# Side-chain edits in a minibinder designed against a Micrococcales glycosyltransferase

Target, a glycosyltransferase from Micrococcales: MIAKAKVVIVQPYVPTYRVAFFERLRDKLAAENIECLVAAGAPAVNQAKRGDAAQENWVLQVDNKSLSVRGKSIGLGYRRLPWKEADAVILGLEGTSLPVYQALMTRRRTGTRVGLWGHVRPYVTNGNKADLWLEKKQMMNADRIFAYTPGGHNYAVSAGISSSKVTTVMNSIDTAALERARNELTQEVIAQYAREYGINPDKAICFIGGLDESKRISFLREALNELWLKDPSIRLLVGGDGPQKCLLRAAVERGQVVDMGYMNVRQKALAMSASRCVAMPGRIGLVAVDSLVMNRPVVTTNWPYHAPEAEYLVEGQSRHTSADNPHAFASALLRVVASTETVQSFDYPTLEEMVENFASGILNMMRA

Starting minibinder: MKFIIVFRYDKDYTLSEVLEFVEFIKFMFSSDGKKVKVVIKKVDDDDDDVDDDDDDDDDDDGDYKVFVYIEN

Co-folded model of the target and the binder:
Amino acid sequence: MIAKAKVVIVQPYVPTYRVAFFERLRDKLAAENIECLVAAGAPAVNQAKRGDAAQENWVLQVDNKSLSVRGKSIGLGYRRLPWKEADAVILGLEGTSLPVYQALMTRRRTGTRVGLWGHVRPYVTNGNKADLWLEKKQMMNADRIFAYTPGGHNYAVSAGISSSKVTTVMNSIDTAALERARNELTQEVIAQYAREYGINPDKAICFIGGLDESKRISFLREALNELWLKDPSIRLLVGGDGPQKCLLRAAVERGQVVDMGYMNVRQKALAMSASRCVAMPGRIGLVAVDSLVMNRPVVTTNWPYHAPEAEYLVEGQSRHTSADNPHAFASALLRVVASTETVQSFDYPTLEEMVENFASGILNMMRA
Amino acid sequence: MKFIIVFRYDKDYTLSEVLEFVEFIKFMFSSDGKKVKVVIKKVDDDDDDVDDDDDDDDDDDGDYKVFVYIEN
């Protein structure tokens, strides 16, 4: 029997929301006679507090040491390369990550194919010139680039990377699970949920995400103060937790915010179905896909540090963007809540589409 | 343009392994008009501007730092 080709995907850790993606990717590659393993470590201390790290039998456990410098995590190298006998390895695109250079050294020595998976474009940073230069060098020396979204794809090409080696993944969530939860909800179930929490779905908005600096909770607080003066009947359902939760205390005490804590898939579907829109004045990431699946627009600002998935939103339809101040944001929320416009079904990248794109990229990277 | 890149090697790496990385970095980062200078320092040289690696923790001591200077 001819040995299977082997691909190793290196991750810092495997979050629960990625499990379905990796399982389906592994199945699709197995049908092509490719064994796919995920090499991952334990989550960092702040990530471990969520308790969302997956433990799966297809995960190759590795000691993924890192160094934190001014809040930036810098990956230390592997003493034992998790891709040592693999035909291909895929790692995160990160200019100062020693494992990336170890993989590129392996490529030069043995011909192991190297893929780099990332944002590519500097979405969430100002684009430090040194980092961009390093990442361009990494991309030029890799076999394939797995860009999260079209914006990253186009950035790589504009920087001189051949389009023939760039795969657009269309980064997503387990859309099948959210679709099932959505399809199980009836108007009666949604109405009962609203009564249980004392909310009016015609006057509710939601926020789903970590309550941390990247989500601009202090900005949200100020916008909630503006909104309270304009229409105190509007309620915000908050799904999440984090170090800035305390900034919302006054709004919770006055009954403006309903603090729901962590939301599983069903709870997320309920909260979004009981709301007119999603309020996100900070970083829009994968919540863009949640909002599209649930046919609920996102209200946000022209703040420049959104994640790549914000590209999936369409201005005036699935996205309503205000000027970047709390008064303008509160005014946008009021307008969207009051709107009588019929919500249309939104397009979104599915989990299956992401799997197909990624698998195609792997097959192209390995083909001679 | 000038910038400095710092890589940190765990104490389990030999100097020979670090030097192989350095030769690869010089090869990879060489380009038209760019000068690449690499300085290797052992952690016990007390370069204290990098991070909190000065503890008596064995994982944080005895490592190599590789400074890569890139300029026109």

Every structure and binding outcome described here was predicted by computation, and none was measured.

## 1. Mutant E17W/D59V/I70F

E17W/D59V/I70F amounted to a large downgrade in predicted binding, and the starting sequence remained the working design. In that design, E17 on the binder's helix formed a salt bridge with target R79, I70 on the third strand lay against target W133, and the loop residue D59 had no stable contact. The mutant could not be placed reliably on the target, so its contacts were unknown. Tryptophan removed the charge needed for the salt bridge, and phenylalanine added bulk beside W133, but the loss could not be assigned to any one edit.

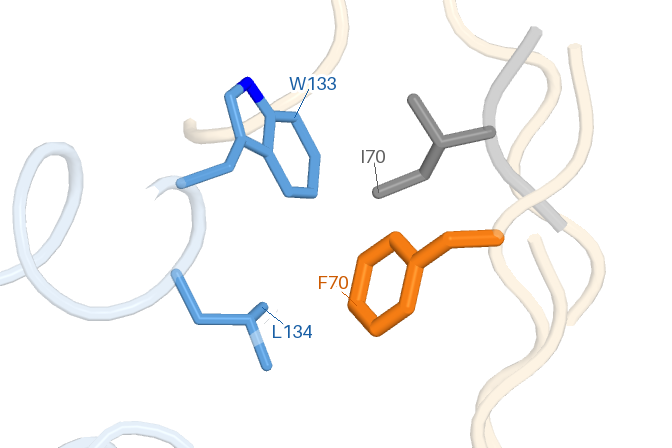
The I70F edit beside target W133 and L134, with the old side chain in gray, the new one in orange and target residues in blue. Dashes in these pictures mark polar contacts in a single prediction; the text follows the consensus of the predictions, so the two can differ.

## 2. Mutant F24I

F24I represented a heavy loss for predicted binding and was discarded. The binder's F24 projected from its helix onto L104, M105 and R108 of a target helix, whereas the mutant yielded no trustworthy binding geometry. Isoleucine is also hydrophobic, but it is shorter, branches close to the backbone and lacks a flat face. The result suggested that this patch needed the reach and shape of the ring as well as its nonpolar character.

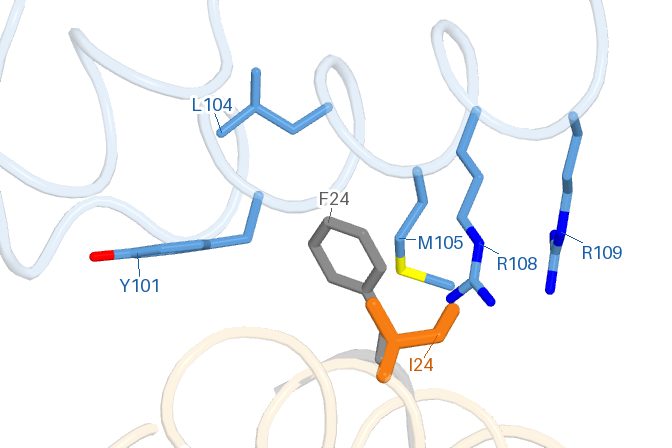
F24I, with the mutant laid onto the earlier design's pose, near target Y101, L104, M105, R108 and R109.

## 3. Mutant F27Y

When F27Y was compared with the working design, its predicted binding was judged better, and it became the new working design. Position 27, about a helical turn beyond binder F24, rested against target R108 both before and after the edit. Tyrosine preserved the aromatic ring, a good partner for arginine, and added a hydroxyl that may have suited the charged surroundings. No new hydrogen bond appeared, however, so the contacts did not establish the cause.

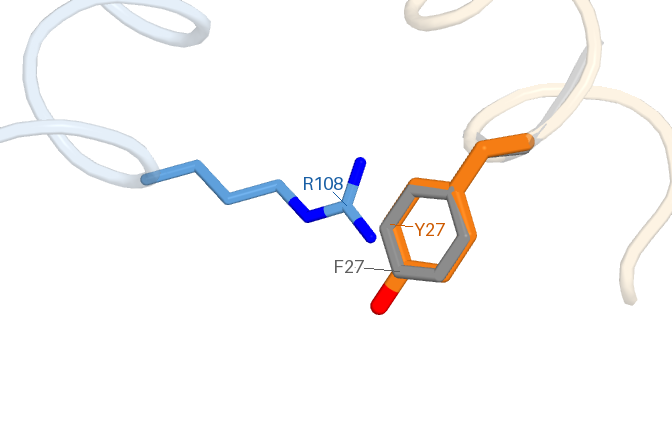
The F27Y edit beside target R108.

## 4. Mutant R8P

The model suggested that R8P left affinity lower than before, and the edit was set aside. R8, in the binder's first strand, had only grazed target L98, and the proline made no lasting contact. The binder also shifted on the target. Its Y13 lost a hydrogen bond to the backbone of target L76, while its E17 and M28 parted from target Y78 and Q138, respectively. Binder D32 came to rest against target W133 and K137. Proline restricts the backbone and lacks an amide hydrogen, so in this design it may have acted by disturbing the strand.

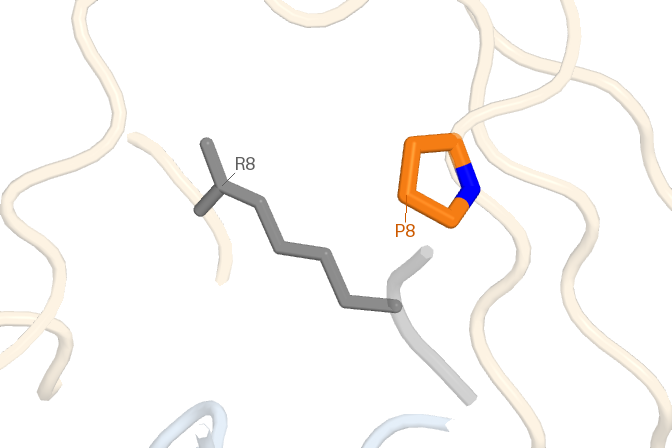
R8P, with the old binder laid onto the new pose and no target residue close enough to be drawn.

## 5. Mutant Y13F/E17Y/F21D

According to the prediction, Y13F/E17Y/F21D bound far worse than the working design, which was retained. Y13, in a binder loop, had lain along target L76, G77 and Y78, with hydrogen bonds to the backbone of L76 and Y78 and to Q102. Binder E17 had touched target Y78 and paired with R79, while F21, on the same binder helix, had covered target L98, Y101 and M105.

No dependable complex emerged for the mutant. The edits removed a hydroxyl, abolished a charge pair and introduced a carboxylate at a hydrophobic patch. Each was a plausible cause, but their effects could not be separated.

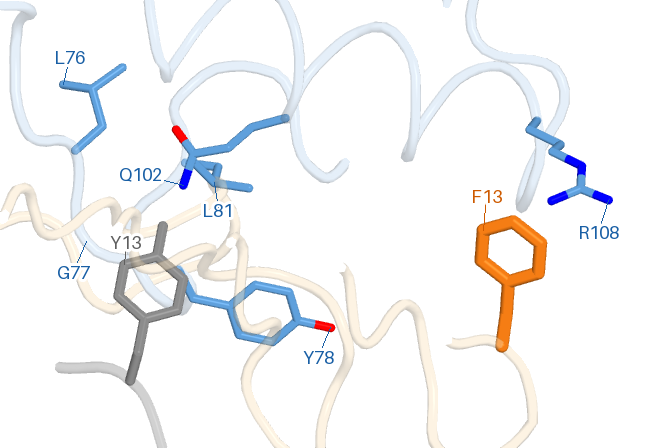
Y13F, with the mutant laid onto the earlier design's pose, near target L76, G77, Y78, L81, Q102 and R108.

## 6. Mutant F21Y

F21Y was best regarded as a severe downgrade in predicted binding and was not kept. Where the binder's phenylalanine had met target L98, Y101 and M105, tyrosine reached only M105. The pose moved, separating binder E17 from target Y78 and binder M28 from target Q138. The added hydroxyl probably could not be accommodated in this nonpolar site, a reading consistent with the earlier mutant carrying F21D. The same substitution that had been favored beside an arginine at position 27 was thus disfavored here.

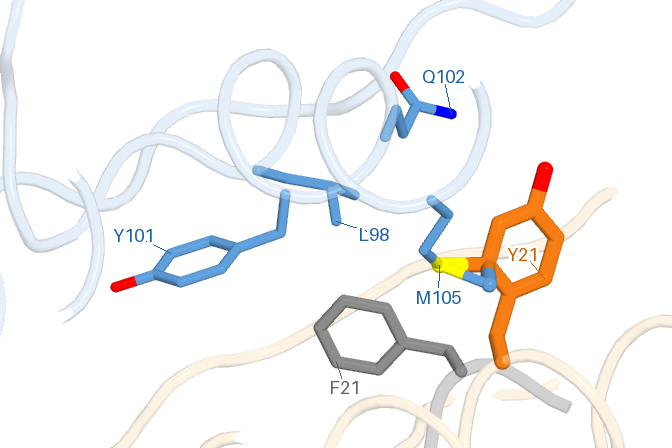
The F21Y edit among target L98, Y101, Q102 and M105.

## 7. Mutant F24L

On the computed evidence, F24L was a major loss for binding, and the working design stood. Binder F24 had spanned target L104, M105 and R108, but the leucine mutant had no well-defined position on the target. Because leucine branches farther from the backbone than isoleucine, branching alone was unlikely to explain the effect of F24I. The absence of the aromatic ring was the simpler explanation for both.

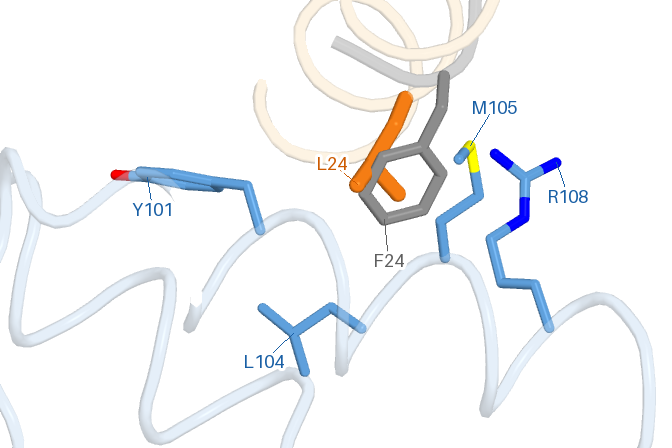
The F24L edit near target Y101, L104, M105 and R108.

## 8. Mutant F7W

Set against the working design, F7W was judged about equivalent in predicted binding and was not adopted. F7, in the binder's first strand, had contacted target L98 and Y101. Tryptophan kept Y101, gave up L98 and formed a hydrogen bond to the backbone of target T96. In the shifted pose, binder Y13 exchanged target G77 for R79, and binder E17 and M28 lost target Y78 and Q138, respectively. The site appeared to tolerate a larger ring, with gains and losses roughly cancelling.

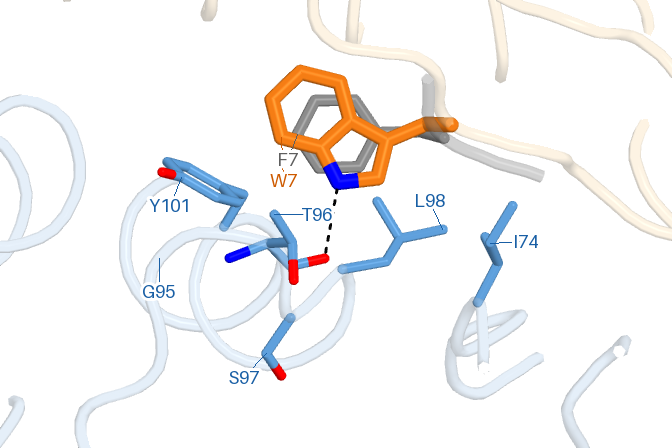
The F7W edit near target I74, G95, T96, S97, L98 and Y101.

## 9. Mutant E17M

The model indicated that E17M left affinity much lower than before, so the glutamate was retained. On the binder's helix, E17 had touched target Y78 and formed a salt bridge with R79, while methionine found no consistent partner. The binder was displaced, and its Y9 and M28 lost contact with target L98 and Q138, respectively. The charge pair may have helped hold this design against the target loop. The mutants carrying E17W and E17Y agreed with that inference, although both included other edits.

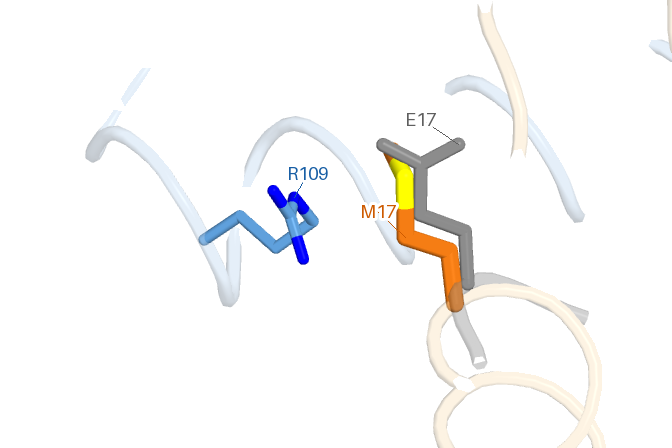
E17M, with the old binder laid onto the new pose, near target R109.

## 10. Mutant Y9F

The Y9F mutant was predicted to bind better than the working design and replaced it, carrying F27Y forward. Position 9, in the binder's first strand, lay against target L98 with either ring. The tyrosine hydroxyl had made no hydrogen bond to the target, and removing it plausibly gave a better match to the nonpolar leucine. This explanation remained tentative, since no contact was gained and binder E17 ceased to touch target Y78.

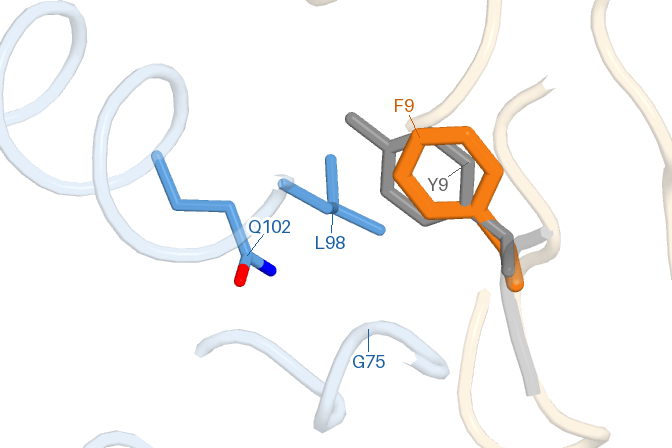
The Y9F edit near target G75, L98 and Q102.

## 11. Mutant M28F

M28F counted as an essentially neutral edit for predicted binding and was not carried forward. From the binder's helix, M28 had reached target Y101, L104, K137, Q138 and N141. Phenylalanine kept all of these except Q138, and its backbone formed a hydrogen bond with K137. The site therefore seemed to accept either a flexible or an aromatic hydrophobic side chain.

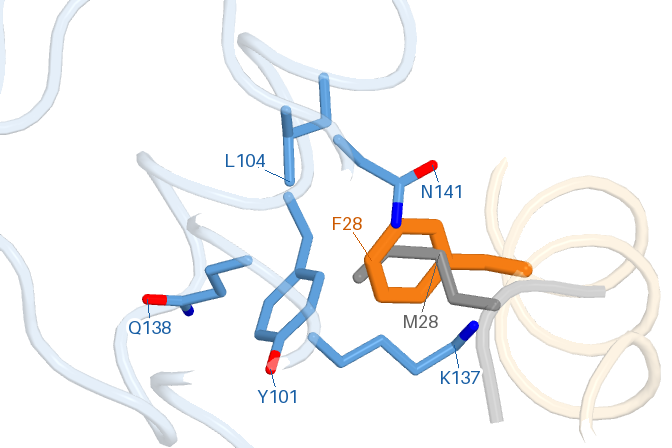
The M28F edit among target Y101, L104, K137, Q138 and N141.

## 12. Mutant D10S/K65L/I70V

Taken together, D10S/K65L/I70V was a gain for predicted binding, and all three edits joined F27Y and Y9F in the working design. Binder positions 10, in a loop, and 65, in the third strand, had no persistent contact with the target immediately before or after the edits. At position 70, the smaller valine maintained the contact that isoleucine had made with target W133. The contacts did not explain the improvement. An effect on the binder's own fold was possible, but no edit could be credited individually.

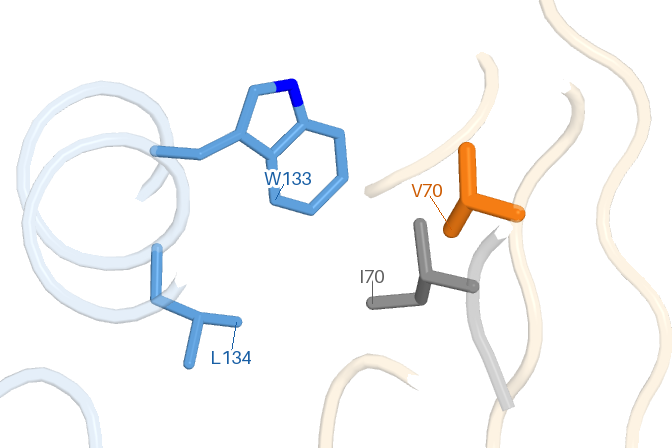
The I70V edit beside target W133 and L134.

## 13. Mutant F24L

F24L was assessed again, now against the updated working design. Its predicted binding was judged far worse, and it was discarded. This time the contacts could be examined: the binder's leucine still met target L104 and M105 but no longer reached R108, and binder M28 lost target Q138. This supported the inference that the phenylalanine ring bridged the nonpolar residues and the arginine in a way that smaller aliphatic side chains could not.

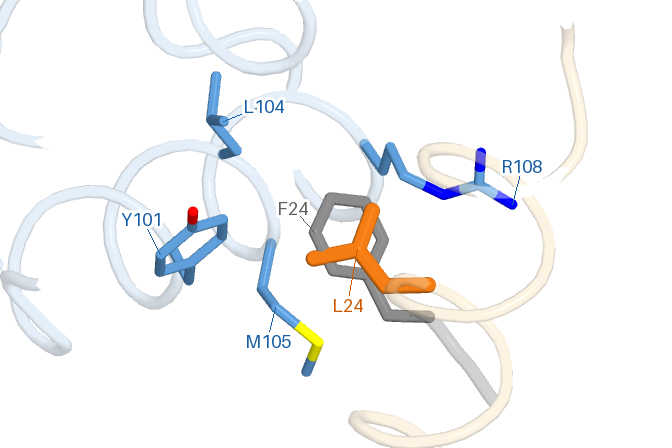
The F24L edit beside target Y101, L104, M105 and R108.

## 14. Mutant R8P/M28F/D47G

The model suggested that R8P/M28F/D47G left affinity about where it was, and the working design was unchanged. Binder R8 had merely brushed target L76 and L98, whereas proline settled against target L67, I74 and L76. Binder F28 again lost target Q138 and gained the backbone hydrogen bond to K137. Loop position 47 had no regular contact in either form.

Elsewhere, binder M1 met target K129, and binder F3 met target A130 and W133. Binder I4 left target W133 and L134, and binder E20 left target M105. Since R8P alone had been unfavorable in an earlier design, its effect appeared to depend on the surrounding sequence.

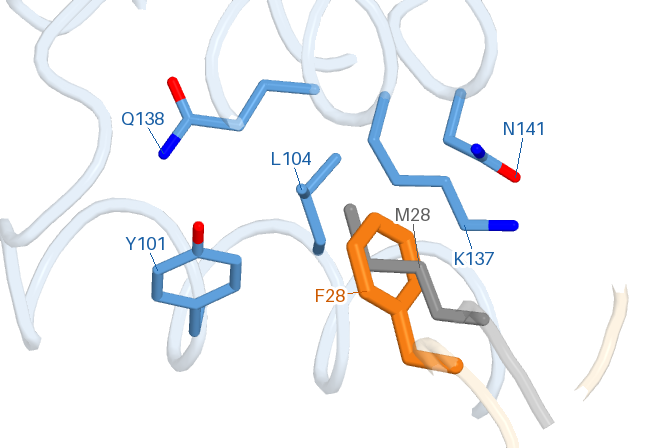
The M28F edit near target Y101, L104, K137, Q138 and N141.

## 15. Mutant R8P/M28F/S31E

According to the prediction, R8P/M28F/S31E bound much as the working design did, and it was not adopted. Proline again replaced the glancing contacts of binder R8 with packing against target L67, I74 and L76, and binder F28 kept the methionine's partners except target Q138. In the loop after the binder's helix, S31 had formed a hydrogen bond with target K137, while glutamate formed one with target N141. Binder F29 lost target Y101. These exchanges apparently balanced, though the share of each edit was unresolved.

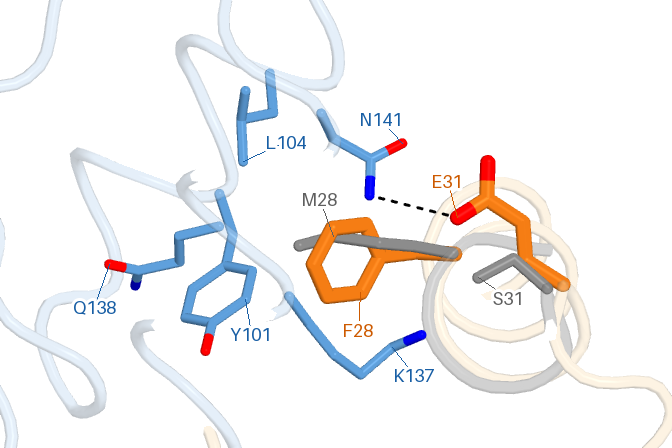
The M28F and S31E edits near target Y101, L104, K137, Q138 and N141.

## The final design and the preferences of the target

The best design combined Y9F, D10S, F27Y, K65L and I70V. It was predicted to bind far better than the starting design, and its interface was modelled with confidence.

Final sequence: MKFIIVFRFSKDYTLSEVLEFVEFIKYMFSSDGKKVKVVIKKVDDDDDDVDDDDDDDDDDDGDYLVFVYVEN

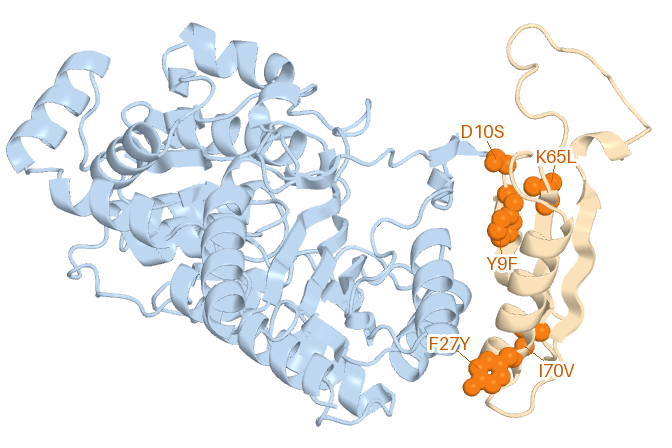
The whole final complex, with the target in pale blue, the binder in pale orange and the side chains that differ from the start as orange spheres.

The predictions favored a hydrophobic binder face set against the target's helices. Phenylalanine was strongly preferred at binder position 21, against target L98, Y101 and M105, and at 24, against target L104, M105 and R108. Phenylalanine was also favored at 9, beside target L98, and tyrosine at 27, beside target R108. Position 7 accepted phenylalanine or tryptophan, and position 28 methionine or phenylalanine. Binder I4, I5, I25, F29 and V70 extended the nonpolar face across target Y101, W133 and L134, although none was tested alone.

Polar contacts bordered this face. Binder D12 and Y13 formed hydrogen bonds with the target loop at R79 and Y78, respectively, and Y13 also bonded to target Q102. Binder E20 paired with target R109, and binder S31 and D32 engaged target K137. Glutamate was favored at binder position 17, even though its salt bridge with target R79 was not seen in the final model.

The predictions argued most strongly against a polar group at binder position 21, a smaller aliphatic side chain at 24 and an uncharged replacement at 17, while proline at 8 was at best tolerated alongside other edits.